Mutational trials of a nanobody against a KTSC domain-containing protein

The starting design is a 122-residue nanobody (VHH) for which the model finds no reliable placement on its target, a KTSC domain-containing protein from Pedobacter agri. All structures are computed, and each change in binding reflects how a structure predictor scores the variant's interface rather than any measurement.

Target: MKNYQLTITVGTDNRKFDLAEYMFHDGERCKYHVFENGILLAAFVPDHHNFLQLCKNPGHLDDDLVDLLADSLESHIPPIPKVI

Starting design: QVQLVESGGGLVQAGASLRLSCAASGSVLSRSTRSMGWYRQAPGKQRELVAAIRLRGSRTNYADSVKGRFTISRDRAKNMVYLQMNSLKPEDTAVYYCNFYSRYPDDREESWGQGTQVTVSS

In silico complex, binder last:
């Protein structure tokens, strides 16, 4: 599991999010979990276009915030490194 | 109910260019994180992603085999997505499909066009 911290502008606020990247887990298909202040807000998984798809929304985030998080994470998360 | 219509395919010689167009209709813009893309399928091969573009922002994704030769673009006002294909090779021969895909799985909004044939002779 890898952890990253991002600061993302939401409206006029700069909010800090913690991203946890999970490897394979039984029953867990959501590769990226997004926390704010230790609270899980949303989880994402890569889609067919290699963009992030919303997987879980325990924070009950509205569509605009989900879109902003996904776009920001896609900009900051490097491609999965080749294993060689 | 999103409908997609591809155009711009044809028969060309290696080294030529083609521009594919995908016209989208219906309620394509209900979600800002949706994406559109181009896939291709050659005879006897699996359908593969060629290029994709996120409907919000400027994020794009390309297959390694087309990077530097193909460019995906979008005209939001016209609900059009384009694929500029330069320096075409015989291995680019395939049926090219436009795809629309929603980020939200519970929305289940995914659509495919009927395809347009691109044939590149050597």
């Amino acid at each position: 599991m890898k952890n990253y911290q991002l600061t993302i502008t939401v409206g006029t606020d700069n909010r800090k999010f913690d991203l946890a990247e999970y490897m394979f887990h039984d029953g867990e298909r959501c590769k990226y979990h997004v926390f704010e202040n230790g609270i899980l807000l949303a989880a994402f998984v890569p889609d067919h276009h290699n963009f992030l798809q919303l997987c879980k929304n325990p924070g009950h985030l509205d569509d605009d915030l989900v879109d902003l998080l996904a776009d920001s994470l896609e900009s900051h998360i490097p491609p999965i490194p080749k294993v060689i | 109910q999103v409908q997609l219509v591809e155009s711009g395919g044809g028969l060309v010689q290696a080294g030529a260019s083609l521009r594919l167009s995908c016209a989208a209709s219906g309620s394509v813009l209900s979600r800002s994180t949706r994406s559109m893309g181009w896939y291709r399928q050659a005879p006897g091969k699996q359908r593969e992603l060629v290029a994709a573009i996120r409907l919000r922002g400027s994020r794009t994704n390309y297959a390694d085999s087309v990077k530097g030769r193909f460019t995906i673009s979008r005209d939001r006002a016209k609900n059009m997505v384009y694929l500029q294909m330069n320096s075409l090779k015989p291995e680019d021969t395939a049926v090219y499909y436009c795809n629309f895909y929603s980020r939200y799985p519970d929305d289940r909004e995914e659509s495919w066009g009927q395809g347009t044939q691109v044939t590149v002779s050597s």

Residues are numbered sequentially along each chain and belong to the nanobody unless marked as the target's. Each trial modifies the running best, initially the starting design, and is compared with it.

Trial 1. S35D+R54Y+Y104F, one mutation in each CDR, is inferior by the score. It adds an acid, removes a positive charge and deletes a hydroxyl. Neither design docks convincingly, so contacts cannot explain the decline.

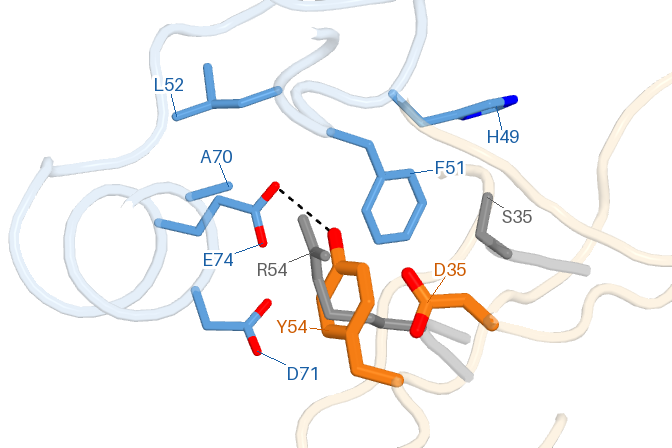
R54Y and S35D near target H49, F51, D71 and E74, with old side chains gray, new ones orange and target residues blue. In every panel, a dashed line is a polar contact in that particular model; the text goes by what most predictions agree on, which may be fewer bonds.

Trial 2. A52W+R59Q in CDR2 leaves predicted binding about the same. The added bulk and lost charge yield no dependable pose, and the starting design stays.

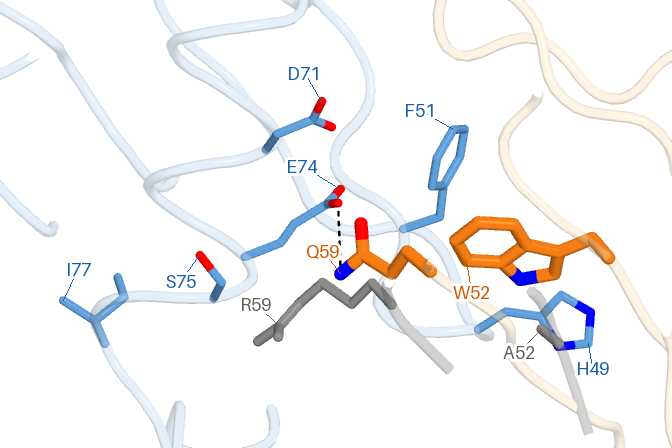
R59Q and A52W near target H49, F51 and E74.

Trial 3. M36L in CDR1 makes no appreciable difference to the score. One hydrophobic side chain replaces another, and placement remains uncertain.

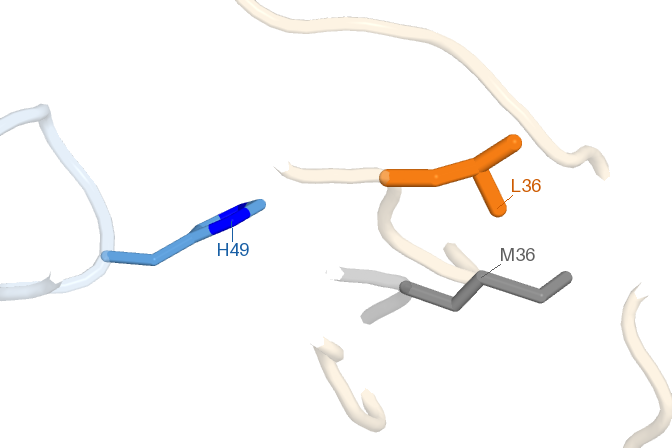
M36L near target H49.

Trial 4. G57T in CDR2 is predicted to bind better and becomes the running best. The nanobody now docks confidently, with T57 against D67 on a target helix. Threonine supplies a small polar side chain and restricts the backbone more than glycine, so it may steady the loop facing this acidic surface.

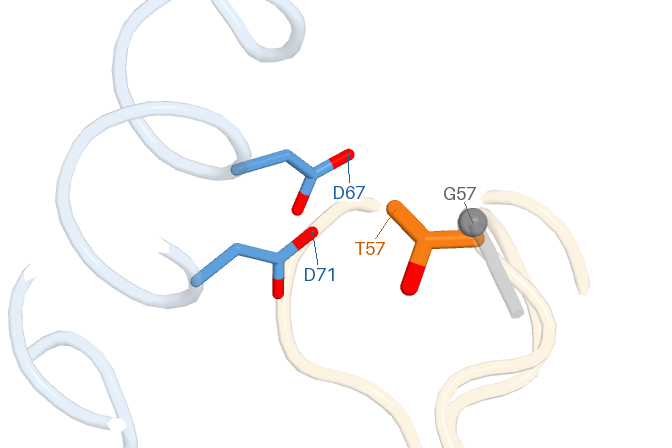
G57T near target D67 and D71, with the old binder laid onto the new pose.

Trial 5. With S32N+M36S+E110L, predicted affinity decreases and the pose becomes unreliable. In the running best, S32 of CDR1 hydrogen-bonds to target D63 and touches target V66, M36 grazes target H49, and E110 of CDR3 hydrogen-bonds to target H48. Leucine cannot make that last bond, and asparagine may crowd the helix, but the effects cannot be separated.

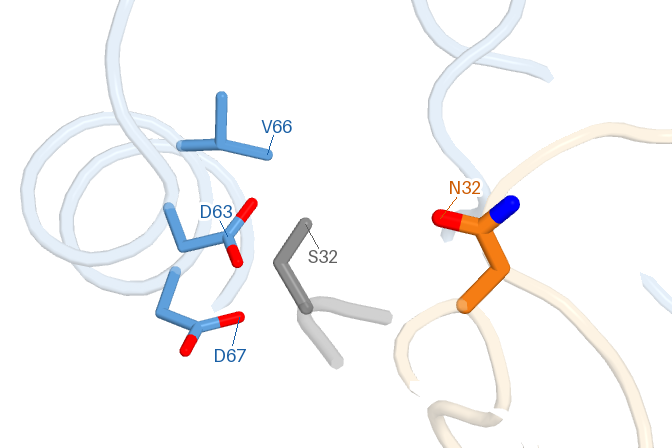
S32N near target D63, V66 and D67, with the variant laid onto the earlier pose.

Trial 6. R34S+R59T+E110Q scores about level with the running best, which stays. Position 34 in CDR1 loses a faint contact with target Q53, and Q110 only brushes target H48. R59 gives up packing on target F51 and a salt bridge to target E74, while T59 and T57 both hydrogen-bond to target D71. The new bonds may offset the losses.

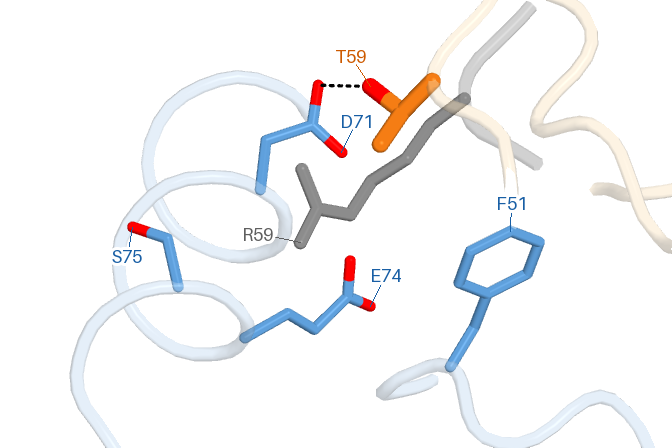
R59T near target F51, D71, E74 and S75.

Trial 7. For R103S+Y104I in CDR3, predicted affinity is essentially unchanged. Serine removes a positive charge from beside target R29, and I104 rests on target L54 as tyrosine did. S103 and Y101 gain backbone hydrogen bonds with target Q53, and P105 reaches target C55. These seemingly favorable contacts bring no net gain, and the pair is not kept.

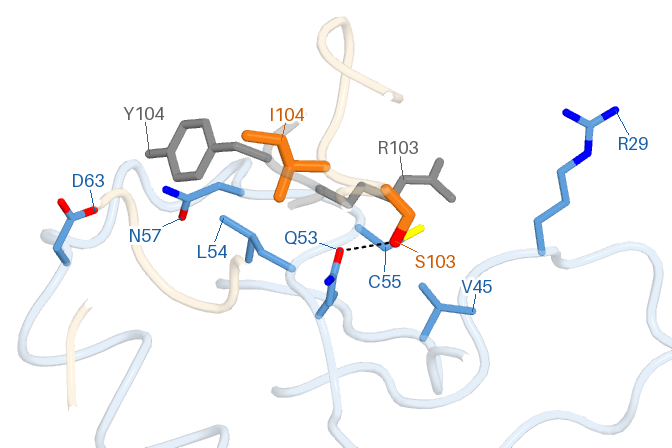
R103S and Y104I near target R29, Q53, L54 and C55.

Trial 8. S35L+T57K is predicted to bind more weakly. S35 had hydrogen-bonded to target H49 beside target F51, and T57 had lain against target D67; the variant has no trustworthy pose. Leucine lacks the hydroxyl, and lysine, although complementary in charge to the helix, may be too long. Either could be responsible.

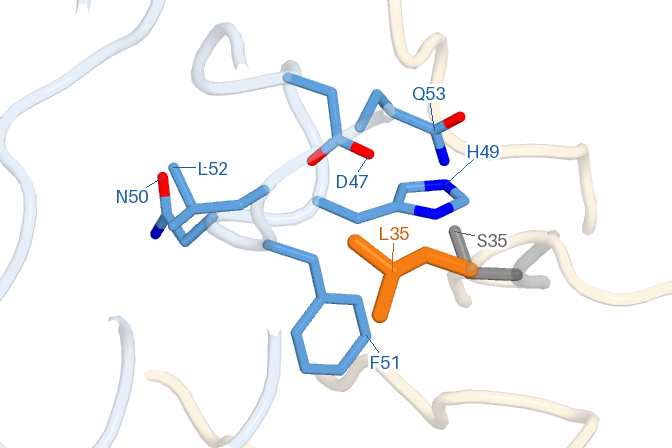
S35L near target D47, H49 and F51, with the variant laid onto the earlier pose.

Trial 9. Predicted binding is weaker for S32Y+R54M+E110I, and confident docking is lost. R54 had packed on target F51, hydrogen-bonded to the backbone of target L52 and formed salt bridges with target D71 and E74. Methionine could mimic only the packing. The side-chain bonds from S32 to target D63 and E110 to target H48 are also disturbed, so the cause may be shared.

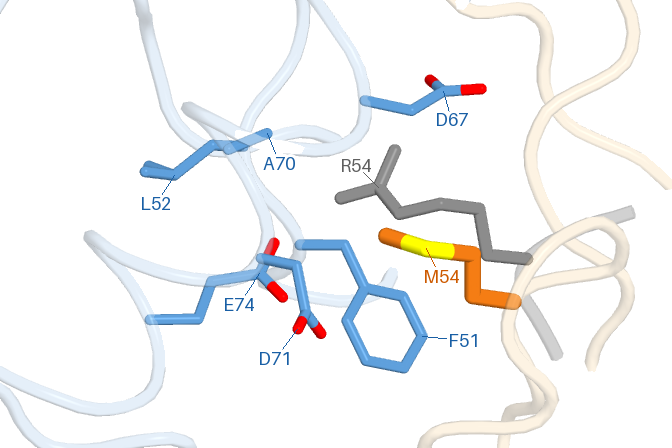
R54M near target F51, L52, D71 and E74.

Trial 10. R54G+N61D+S102K is predicted to bind worse. No convincing pose remains. Glycine removes all of R54's side-chain contacts, and aspartate lacks the amide with which N61 of CDR2 probably donates its hydrogen bond to the backbone of target H49. S102 had only skimmed target Q53, so the role of lysine is unclear.

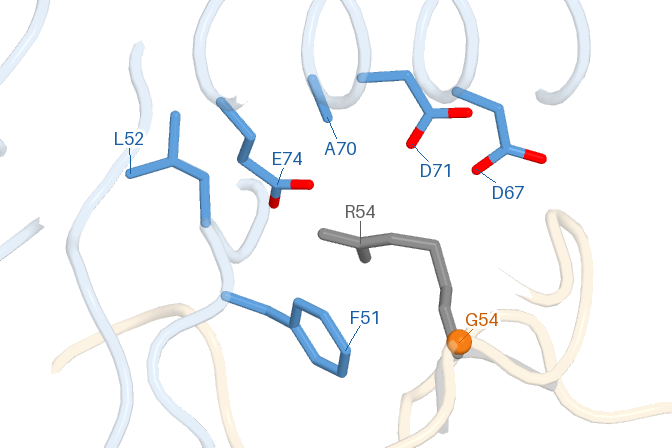
R54G near target F51, L52, D71 and E74, with the variant laid onto the earlier pose.

Trial 11. T60G+Y101I neither raises nor lowers the score appreciably and is not kept. Position 60 stays in marginal contact with target F51. In CDR3, Y101 packs on target D47, H48 and Q53, whereas I101 packs on target D47, H48 and H49. P105 picks up target Q53, and R59 leaves target F51. An aromatic ring at 101 appears dispensable.

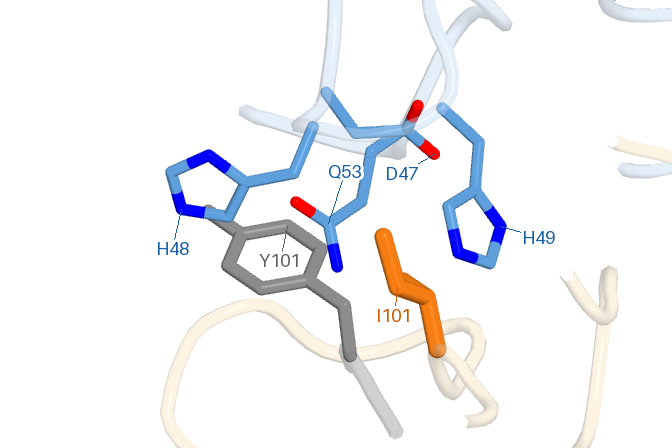
Y101I near target D47, H48, H49 and Q53.

Trial 12. N99F+Y101L+S102G in CDR3 is predicted to bind about as well as the running best, which stays. The pose shifts: F99 trades asparagine's hydrogen bonds to target H48 and H49 for packing on target H49 and F51. L101 meets target D47 and F51, G102 makes a backbone bond with target Q53, and R34 pairs with target E74. However, S35 and framework Y39 lose their bonds to the target histidines, so gains and losses may cancel.

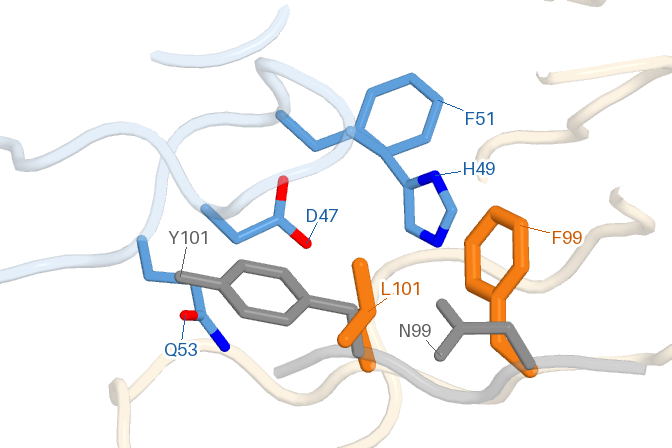
Y101L and N99F near target D47, H49, F51 and Q53, with the old binder laid onto the new pose.

Trial 13. R54K+R59T+N99Y is inferior by the score, and its placement is uncertain. R59T and an aromatic residue at 99 were each tolerated in other combinations, which casts suspicion on R54K without isolating it. Lysine keeps the charge but may be unable to bridge two acids and a backbone carbonyl as arginine's broad guanidinium group can.

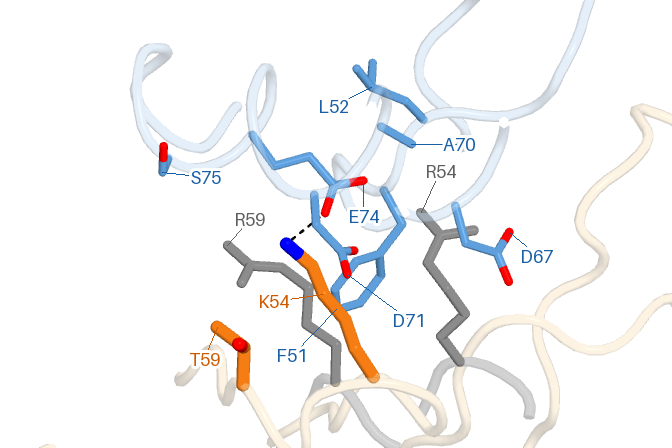
R54K and R59T near target F51, L52, D71 and E74.

Trial 14. R54W alone lowers predicted affinity. The confident pose disappears along with arginine's bonds to target L52, D71 and E74. This isolates position 54, and since every replacement tried there belongs to a poorer variant, the site probably needs arginine's combination of charge, reach and hydrogen bonding.

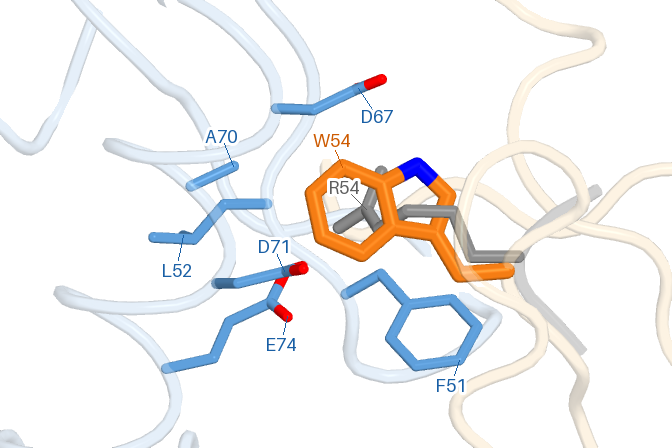
R54W near target F51, L52, D71 and E74, with the variant laid onto the earlier pose.

Trial 15. F100S+Y101L in CDR3 is predicted to bind far more tightly and becomes the running best. Position 100 has no persistent target contact before or after. L101 keeps tyrosine's packing on target D47 and H48 and exchanges target Q53 for H49. R34 gains a salt bridge to target D47 and packing on target Q53, and Y39 gains a hydrogen bond to target H48. Smaller side chains may let the loop settle against the histidines, but Y101L brought no gain in trial 12's combination, so neither mutation earns sole credit.

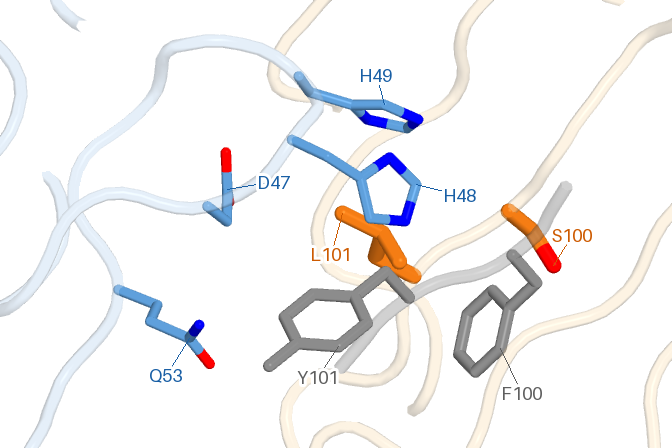
Y101L and F100S near target D47, H48, H49 and Q53.

Trial 16. Predicted affinity falls sharply with T57D+L101Y. T57 had hydrogen-bonded to target D71, whereas D57 brings a negative charge close to that acid, which probably repels it. Y101 touches the same residues as leucine, but the pose shifts, R34 moves from target D47 to target D67 and D71, and Y39 loses its new bond. The restored tyrosine may therefore contribute too.

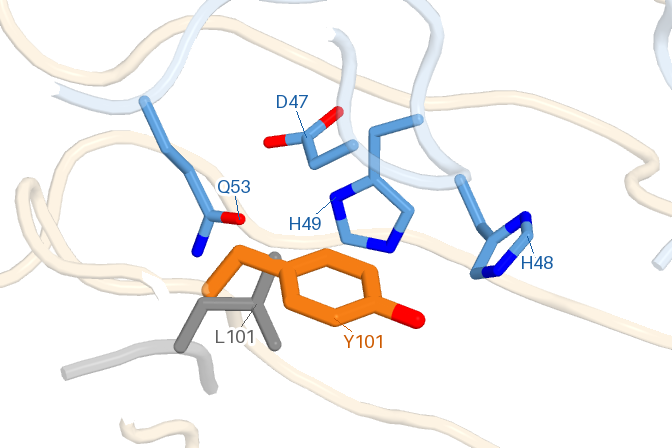
L101Y near target D47, H48, H49 and Q53.

Trial 17. R56K+N61P+R103K is predicted to bind much worse. In CDR2, K56 preserves the salt bridges to target D64 and D67 but loses packing on target D63. Proline forfeits N61's hydrogen bonds to the backbone of target H49 and N50. R103, which in the running best pairs with target D63 and D67, becomes a lysine without lasting contact. R54 also loses its bonds to target L52 and D71, suggesting that conserving charge is not enough to hold this network together.

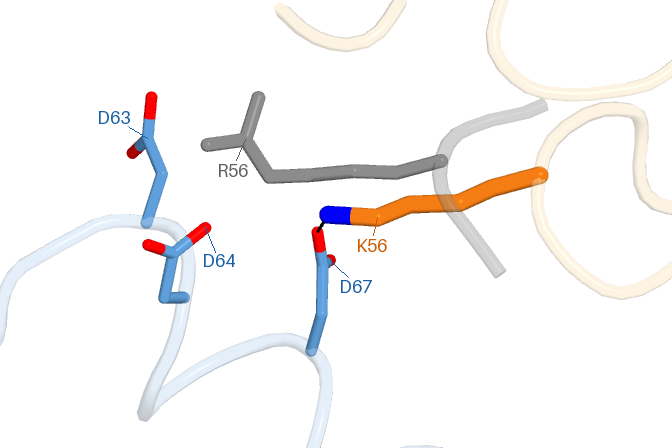
R56K near target D63, D64 and D67.

Trial 18. N61V+E110I is markedly inferior by the score. V61 still packs on target F51 and I110 touches target H48, but neither side chain can hydrogen-bond. The bonds to target H48 and to the backbone of target H49 and N50 vanish, as does the bond Y39 gained in trial 15. Hydrophobic contact seems a poor substitute around this polar turn.

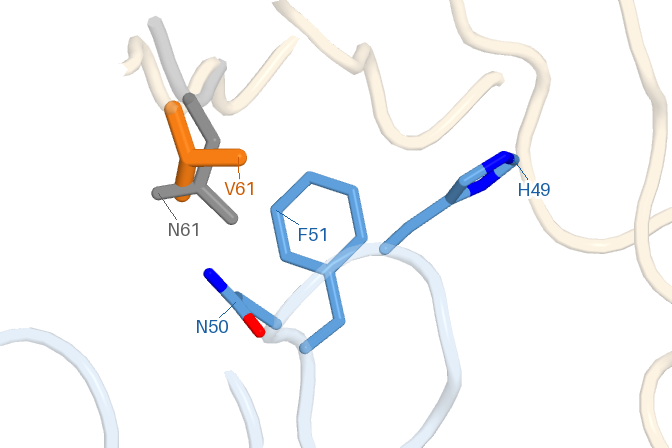
N61V near target H49, N50 and F51.

Trial 19. Predicted binding is stronger with S32A+S35T+P105G, which becomes the running best. S32 had no consistent contact after trial 15, whereas A32 packs on target D63 and V66. T35 retains serine's bond to target H49 and packing on target F51, adding a bond to target D47 and packing on target H49. P105 merely grazed target Q53; G105, which has the amide hydrogen proline lacks, makes a backbone-to-backbone bond with target L54. T33 gains contacts with target Q53 and D67, although R34 leaves target D47 and Q53, and R103 sits near target R29 again. Each mutation plausibly helps, but none is tested alone.

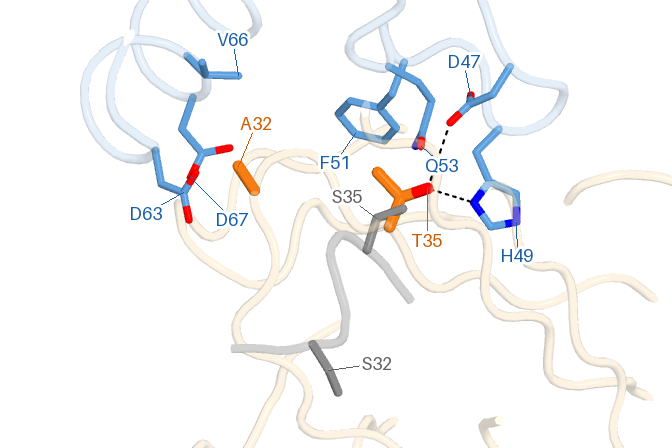
S35T and S32A near target D47, H49, F51, D63 and V66.

The best design overall carries S32A+S35T+G57T+F100S+Y101L+P105G. It has a confidently modelled interface and is predicted to bind far better than the starting design.

Final design: QVQLVESGGGLVQAGASLRLSCAASGSVLSRATRTMGWYRQAPGKQRELVAAIRLRTSRTNYADSVKGRFTISRDRAKNMVYLQMNSLKPEDTAVYYCNSLSRYGDDREESWGQGTQVTVSS

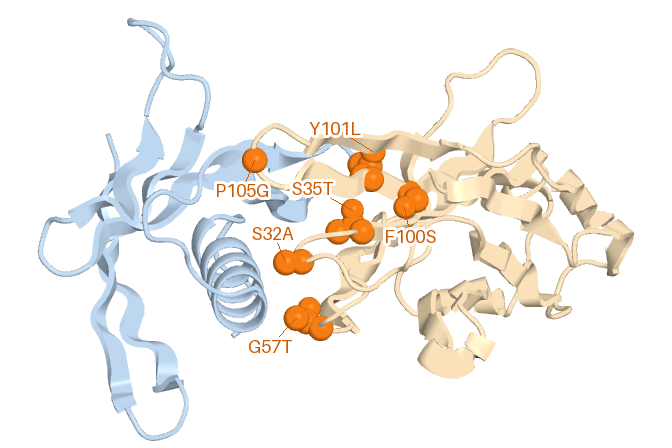
The final complex, with the target pale blue, the binder pale orange and side chains that differ from the start as orange spheres.

Against the target's acidic helix, the predictions favor positive charge and small hydrogen-bond donors. The clearest requirement is arginine at 54, reaching target D71 and E74. Threonine at 57 is the only isolated gain. R56 pairs with target D64 and D67, while R59, paired with target E74, appears more replaceable.

Around the target's H48 and H49, the predictions favor hydrogen bonding from T35, Y39, N61 and E110, with T35, N61 and R54 also covering target F51. Leucine at 101 together with serine at 100 accompanies the largest predicted improvement. Small residues suit the edges, with A32 against target V66 and G105 pairing with the backbone of target L54.

The predictions argue against replacing R54. Less certainly, because the mutations come in groups, they also disfavor an acid or lysine at 57, larger residues at 32, leucine or aspartate at 35, and nonpolar residues at 61 and 110.